Designing a minibinder against a putative pterin-4-alpha-carbinolamine dehydratase

The target is a putative pterin-4-alpha-carbinolamine dehydratase from a Marinimicrobia bacterium.

Target sequence: MSCLSENEIQDRLLELNGWNFNENAVRKTFTFETYMESIGFINRLAEIAEEANHHPDMVVGWCRIDVAFTSHDQGGVTLACIQMAKAAESVL

Starting binder: GEEEEEEEEERAIARLRELFGGLRDAVLFYDPERDTYHVLLPFGDDSYIVIRHDAAAVRRWLAEQ

A model of the two together, with the target as the first chain:
């Protein structure tokens, strides 16, 4: 599957809340009321990522998770990345 | 003192390591310039989970445990 153009990415991100495209990835920051809620999110997302064999980069702050999807193999954002962003929303 | 700070740092590191379920190849360290704890966990072939926590938040959390 080939990388999407920026216009294609932006169009698909309109269907999602809070995702943006920058630094060659689709990214969103998730925040939580408690630290353990944020850890639960990480574990549930990791399970989905492992099942799909498509892993995000994550930066874990205190009650805050910055998630980034890109295809390291393709060198850019693919439709699969968008599908994973949608899946990440379902884990909340 | 210096021994107390090392012990506190070791407890924080151990507790953070526990939270990630015994994930093996974690690289964990304390950054004294930023006063932050860092954990780097390989995740899949090419991805990582990077943890950066202000040490004050970690200390406060440990005190609540």
């Amino acid at each position: 599957m080939s990388c999407l153009s920026e216009n294609e990415i932006q169009d698909r991100l309109l269907e999602l809340n809070g995702w943006n495209f920058n630094e060659n990835a689709v990214r969103k920051t998730f925040t939580f009321e408690t630290y353990m809620e944020s850890i639960g999110f990480i574990n549930r997302l990791a399970e989905i990522a492992e099942e799909a064999n498509h892993h995000p980069d994550m930066v874990v702050g205190w009650c805050r998770i910055d998630v980034a999807f890109t295809s390291h193999d393709q060198g850019g954002v693919t439709l699969a990345c968008i599908q994973m962003a949608k899946a990440a929303e379902s884990v909340l | 003192g210096e021994e107390e700070e090392e012990e506190e740092e070791e407890r924080a590191i151990a507790r953070l390591r526990e939270l990630f379920g015994g994930l093996r190849d974690a690289v964990l360290f304390y950054d004294p310039e930023r006063d932050t704890y860092h954990v780097l966990l390989p995740f899949g072939d090419d991805s990582y989970i990077v943890i950066r926590h202000d040490a004050a938040a970690v200390r406060r959390w440990l005190a609540e445990q």

All structures and binding effects described here, however reasonable they look, are computed rather than measured.

1. What happens when the starting binder takes R11→A, L28→F, H53→D and D54→E? Only H53 has steady contacts, hydrogen-bonding to target Y35 and resting against V60, G61 and W62.

Prediction: The calculation disfavors the set and finds no reliable pose. Putting a carboxylate on a largely nonpolar patch may be costly, though the swaps cannot be judged separately.

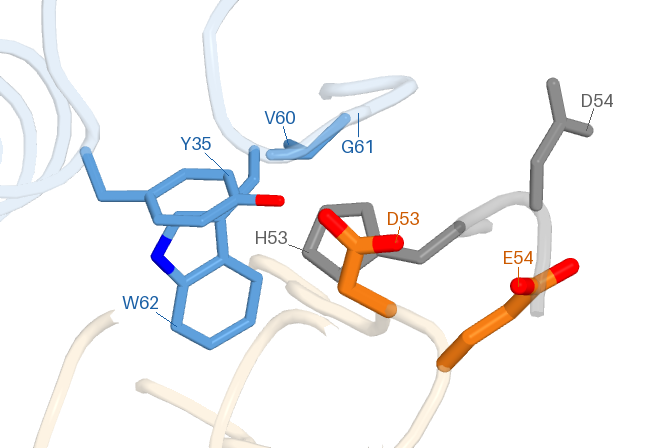
Binder H53→D and D54→E near target Y35, V60, G61 and W62, with old side chains gray, new ones orange and target residues blue. The close-ups each come from a single predicted structure, whose polar contacts are dashed; the discussion ignores those that don't recur across predictions.

2. How does the binder fare with D46→L, I49→K, R52→K and H53→K? D46 touches target H72, close to the like-charged D73. In the binder's third strand, I49 meets target M58, R52 pairs backbones with target V60, and H53 bonds to target Y35.

Prediction: This variant is disfavored, and its placement is uncertain. Lysines at 49 and 53 plausibly bring charge where nonpolar side chains would fit better.

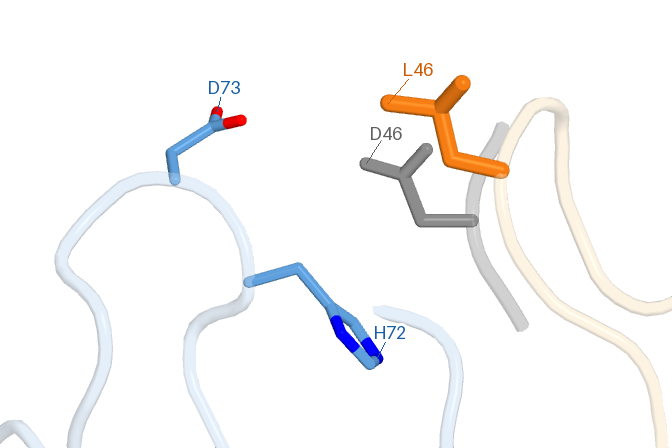
Binder D46→L, overlaid on the earlier pose, beside target H72 and D73.

3. What about the hydrophobic swaps L19→I, D46→F and I49→V? L19, in the binder's first helix, leans on target Y35 and M36, while D46 and I49 touch target H72 and M58, respectively.

Prediction: They are disfavored, with no dependable pose, so the starting design stays. Branching near the backbone at 19 and shortening 49 may spoil the fit.

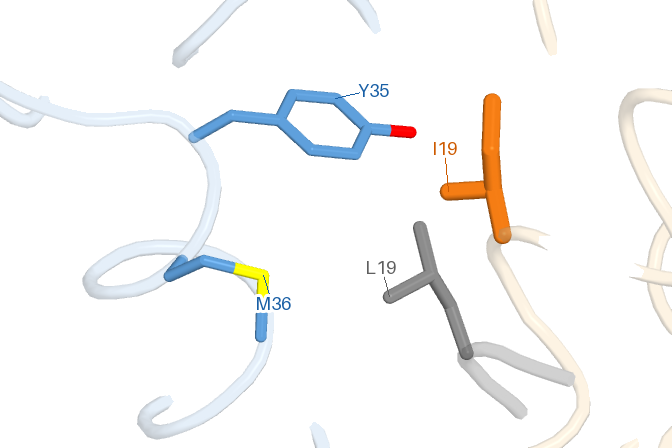
Binder L19→I beside target Y35 and M36.

4. What follows from pairing F43→M with D54→E? F43, in the binder's second strand, covers target A46, A49, H55, P56 and M58. D54 has no steady partner.

Prediction: The pair is strongly favored by the calculation and gives the best design so far. M43 lies against target E50, N53 and H55. E54 pairs backbones with target V60, touches G61 and forms a salt bridge with R64. The longer acid probably reaches the arginine more easily, and flexible methionine may let the strands settle differently. Neither earns sole credit, and D54→E was also part of round 1.

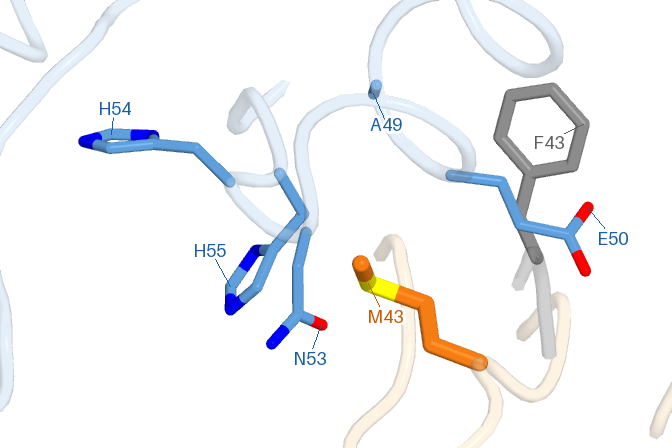
Binder F43→M, with the old binder overlaid on the new pose, near target A49, E50, N53 and H55.

5. With those swaps kept, what do Y48→L, A57→N, R60→L and W61→V do? Y48 grazes target H55. The other three, in the binder's second helix, surround target W62, with A57 also touching target G61 and W61 reaching target Y35 and M36.

Prediction: The calculation strongly disfavors them and cannot place the binder with confidence. Crowding position 57 while removing the ring at 61 may unseat this helix.

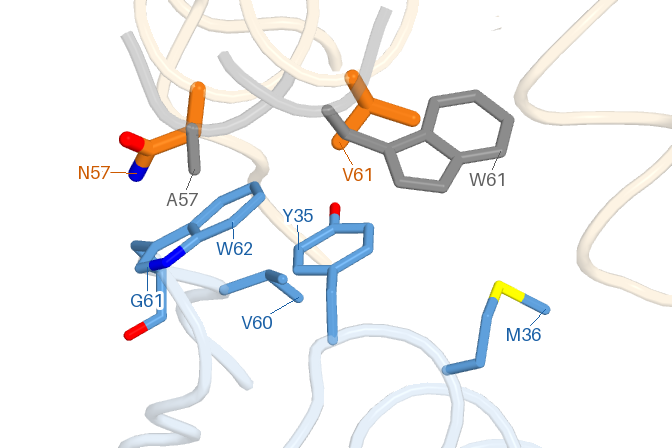
Binder A57→N and W61→V near target Y35, M36, G61 and W62.

6. Do the conservative swaps F20→Y, Y48→F, I49→V and E54→Q matter? F20 sits on target I39, I42 and N43, and I49 on target A46, H55 and P56. Y48 skims target H55, and E54 pairs with target R64.

Prediction: Together they are disfavored. Y20 keeps only target I42, V49 loses target A46, and F48 changes little. Q54 retains its backbone bond but gives up the salt bridge. These losses seem to outweigh a new hydrogen bond from binder D45 to target N53.

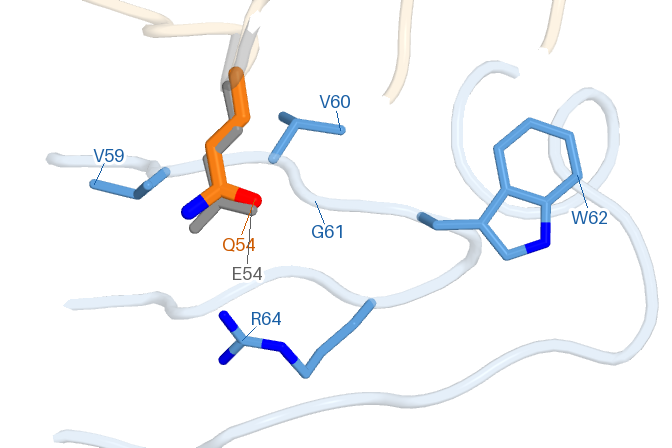
Binder E54→Q near target V60, G61 and R64.

7. How do L19→Y, D45→L, Y48→R and E54→L compare with the best design so far? L19 now rests on target M36 and I39, D45 and Y48 brush target N53 and H55, respectively, and E54 bridges to target R64.

Prediction: The combination is strongly disfavored, leaving no trustworthy pose. Leucine cannot form the salt bridge, which is one likely cost.

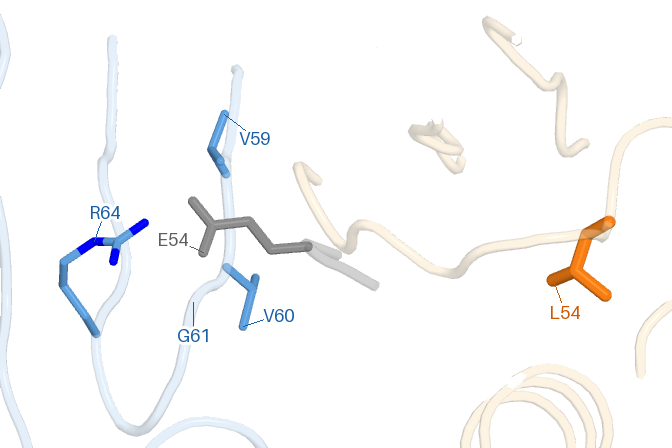
Binder E54→L, overlaid on the earlier pose, near target V59, V60, G61 and R64.

8. What is the effect of L19→I, Y30→F and I49→T? L19 contacts target M36 and I39, and I49 contacts target A46, H55 and P56. Y30, in the binder's first strand, has no lasting target contact.

Prediction: The calculation disfavors this round. I19 loses target M36, T49 keeps only target H55, and binder F20 slips off target I39. Thinner nonpolar packing is the likely cause.

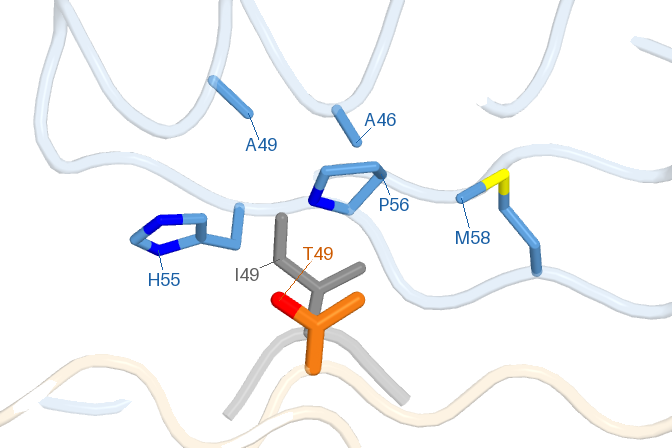
Binder I49→T among target A46, A49, H55, P56 and M58.

9. What if F20→I joins M43→E? F20 lies along the target helix at I39, I42 and N43, while M43 meets target E50, N53 and H55.

Prediction: This pair is strongly disfavored, and no convincing pose emerges. E43 may be repelled by target E50, and isoleucine may fit the helix poorly.

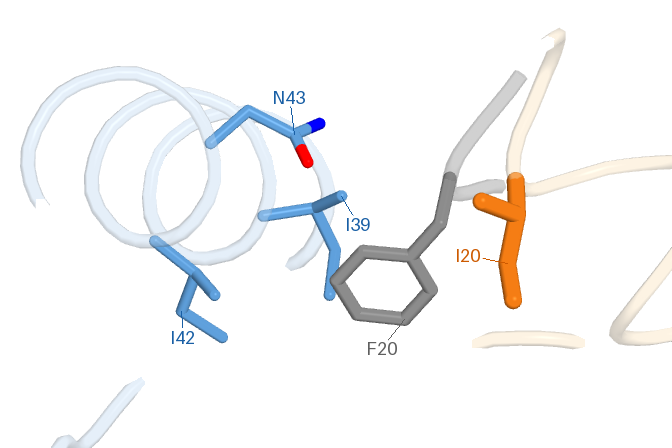
Binder F20→I, overlaid on the earlier pose, beside target I39, I42 and N43.

10. Where do D45→S, I49→M and W61→F lead? Binder loop residue D45 grazes target N53, I49 touches target A46, H55 and P56, and W61 touches target Y35, M36 and W62.

Prediction: The calculation is about indifferent, so the swaps are not kept. M49 trades target H55 for M58, F61 leaves target W62, and S45 has no steady partner. Binder M43 gains target A49, but binder V50 loses its backbone bond to target M58. Gains and losses may cancel.

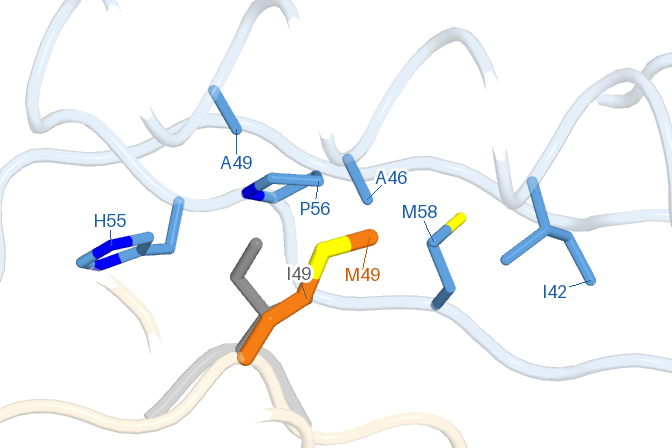
Binder I49→M among target A46, H55, P56 and M58.

11. What comes of E54→Q, A57→Y and W61→I? E54 pairs with target R64, A57 sits against target G61 and W62, and W61 spans target Y35, M36 and W62.

Prediction: The variant is strongly disfavored and lacks a reliable pose. Tyrosine may be too large for the space at 57, compounding the loss of the acid and the ring at 61.

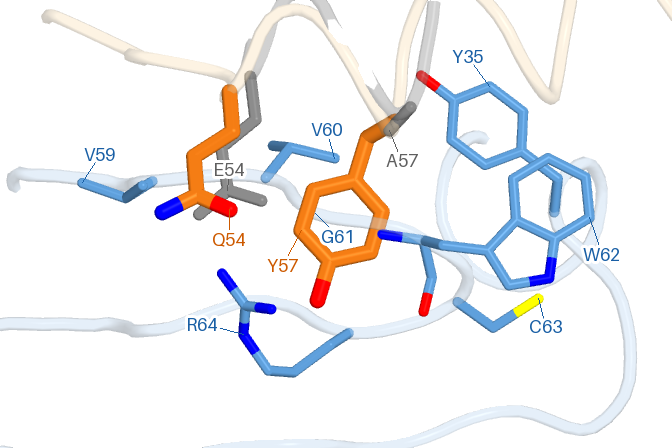
Binder E54→Q and A57→Y, overlaid on the earlier pose, near target V60, G61, W62 and R64.

12. What does W61→F do alone, replacing the tryptophan that touches target Y35, M36 and W62?

Prediction: It is favored by the calculation and carried forward. F61 keeps target Y35 and M36 but releases W62. Binder L19 and H53 now also press against target Y35, although binder I51 loses target I42. The benefit belongs to this swap, perhaps because a smaller ring lets its neighbors close around the tyrosine.

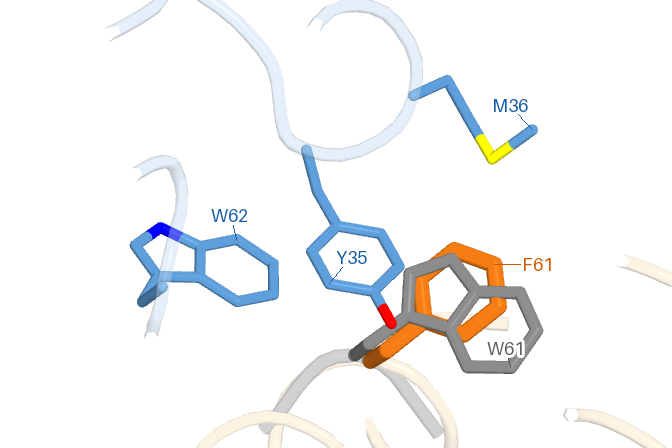
Binder W61→F beside target Y35, M36 and W62.

13. How does this design respond to I51→V, H53→V, R60→A and F61→L? I51 touches target M58, H53 bonds to target Y35 and touches V60, R60 lies on target W62, and F61 meets target Y35 and M36.

Prediction: The calculation strongly disfavors the set. V51 shifts to target I42, V53 keeps only target V60, and L61 trades target M36 for W62, which A60 still touches. Binder Y48 loses its backbone hydrogen bond to target H55. Shrinking these side chains together probably leaves the interface underfilled.

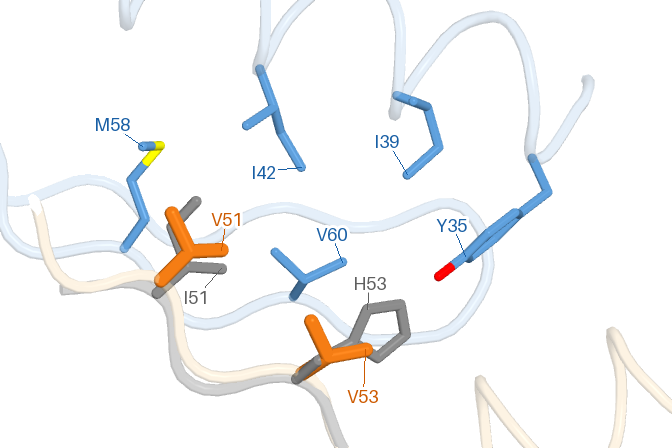
Binder H53→V and I51→V near target Y35, I39, I42, M58 and V60.

14. What does H53→F change on its own, given that the histidine hydrogen-bonds to target Y35 and rests against both it and V60?

Prediction: The result is roughly neutral, and the swap is not adopted. F53 leaves target Y35 and lies on I39, I42 and V60. Binder F20, I49 and I51 gain contacts, while binder L19 loses target Y35 and binder Y48 loses its bond to target H55. Added packing appears to offset lost hydrogen bonding.

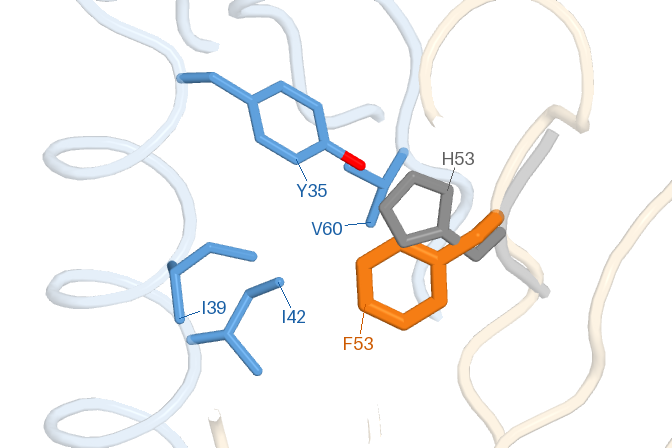
Binder H53→F among target Y35, I39, I42 and V60.

15. What happens with E54→R and F61→A? E54 forms the salt bridge to target R64, and F61 covers target Y35 and M36.

Prediction: Strongly disfavored by the calculation, this variant has no dependable pose. Arginine would face a like charge, and alanine would probably leave the nonpolar patch uncovered.

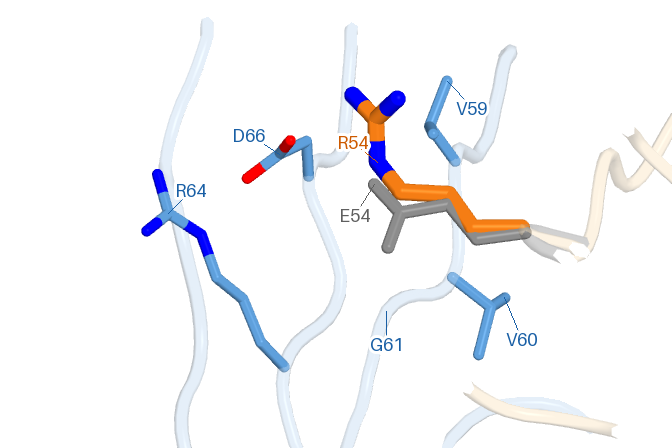
Binder E54→R near target V59, V60, R64 and D66.

16. How do F20→L, S47→D, I49→M and H53→F fare together? F20 touches target I39 and I42, S47 brushes target H55, I49 meets target A46 and H55, and H53 engages target Y35 and V60.

Prediction: The calculation favors them, and all are kept. D47 hydrogen-bonds to target H55, M49 adds target P56, and F53 covers target I39, I42 and V60. L20 only grazes the target helix, and binder L19, Y48 and R52 lose contacts. F53 may take over packing from position 20 while D47 secures the strand's other end, but no swap is isolated here.

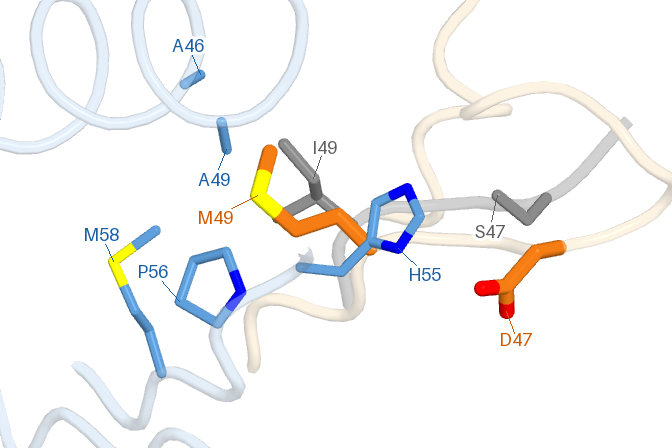
Binder I49→M and S47→D near target A46, H55, P56 and M58.

17. What results from E9→R, L41→V and Q65→E? L41, in the binder's second strand, lightly touches target A46. E9 in its first helix and Q65 at its tail have no steady target partners.

Prediction: These swaps are favored and retained. None of the new residues makes a lasting target contact, so the contacts do not explain the gain.

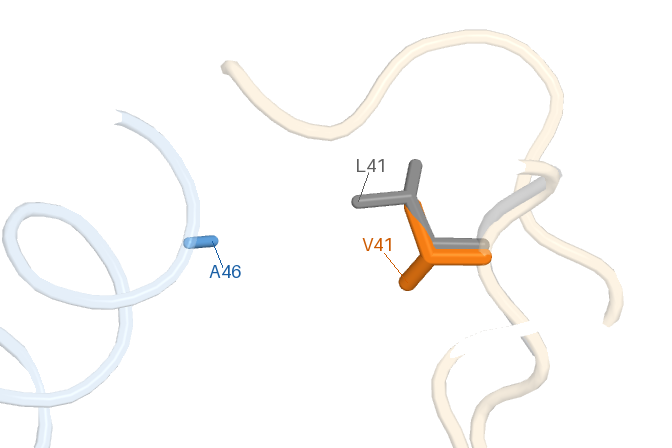
Binder L41→V beside target A46.

The best design overall comes from round 17 and is strongly favored over the start, with a confidently predicted interface. It carries E9→R, F20→L, L41→V, F43→M, S47→D, I49→M, H53→F, D54→E, W61→F and Q65→E.

Final binder: GEEEEEEERERAIARLRELLGGLRDAVLFYDPERDTYHVLVPMGDDDYMVIRFEAAAVRRFLAEE

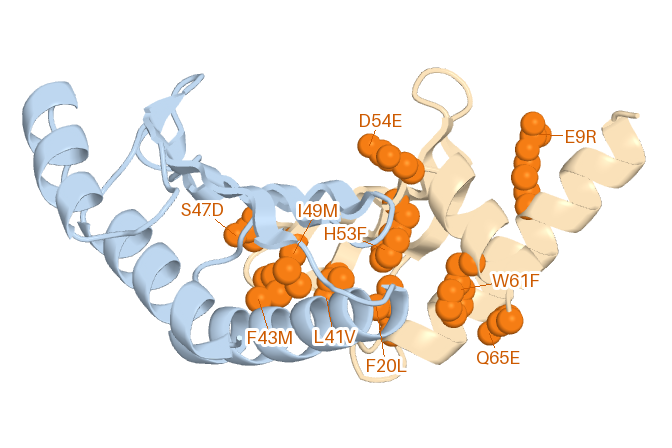
The final complex, with the target pale blue, the binder pale orange and side chains that differ from the start as orange spheres.

For this target, the predictions favor a binder strand whose backbone, at V50, R52 and E54, pairs with target M58 and V60. Along it, they favor glutamate at 54 facing target R64 and a sizeable nonpolar residue, methionine or isoleucine, at 49 against target A46, H55 and P56. Binder M43 and D47 engage target H55, though each arrived with other swaps. Position 53 accepts histidine or phenylalanine.

On the binder's helices, the best-supported preference is phenylalanine over tryptophan at 61, against target Y35 and M36. The favored designs also keep L19 on target M36 and I39, a small A57 against target G61 and W62, and R60 on target W62.

The predictions argue against losing the acid at 54, putting lysine or a shorter side chain at 49, placing aspartate, lysine or valine at 53, adding an acid at 43, enlarging 57 or removing the ring at 61. These cautions all come from combined swaps, so each remains an inference.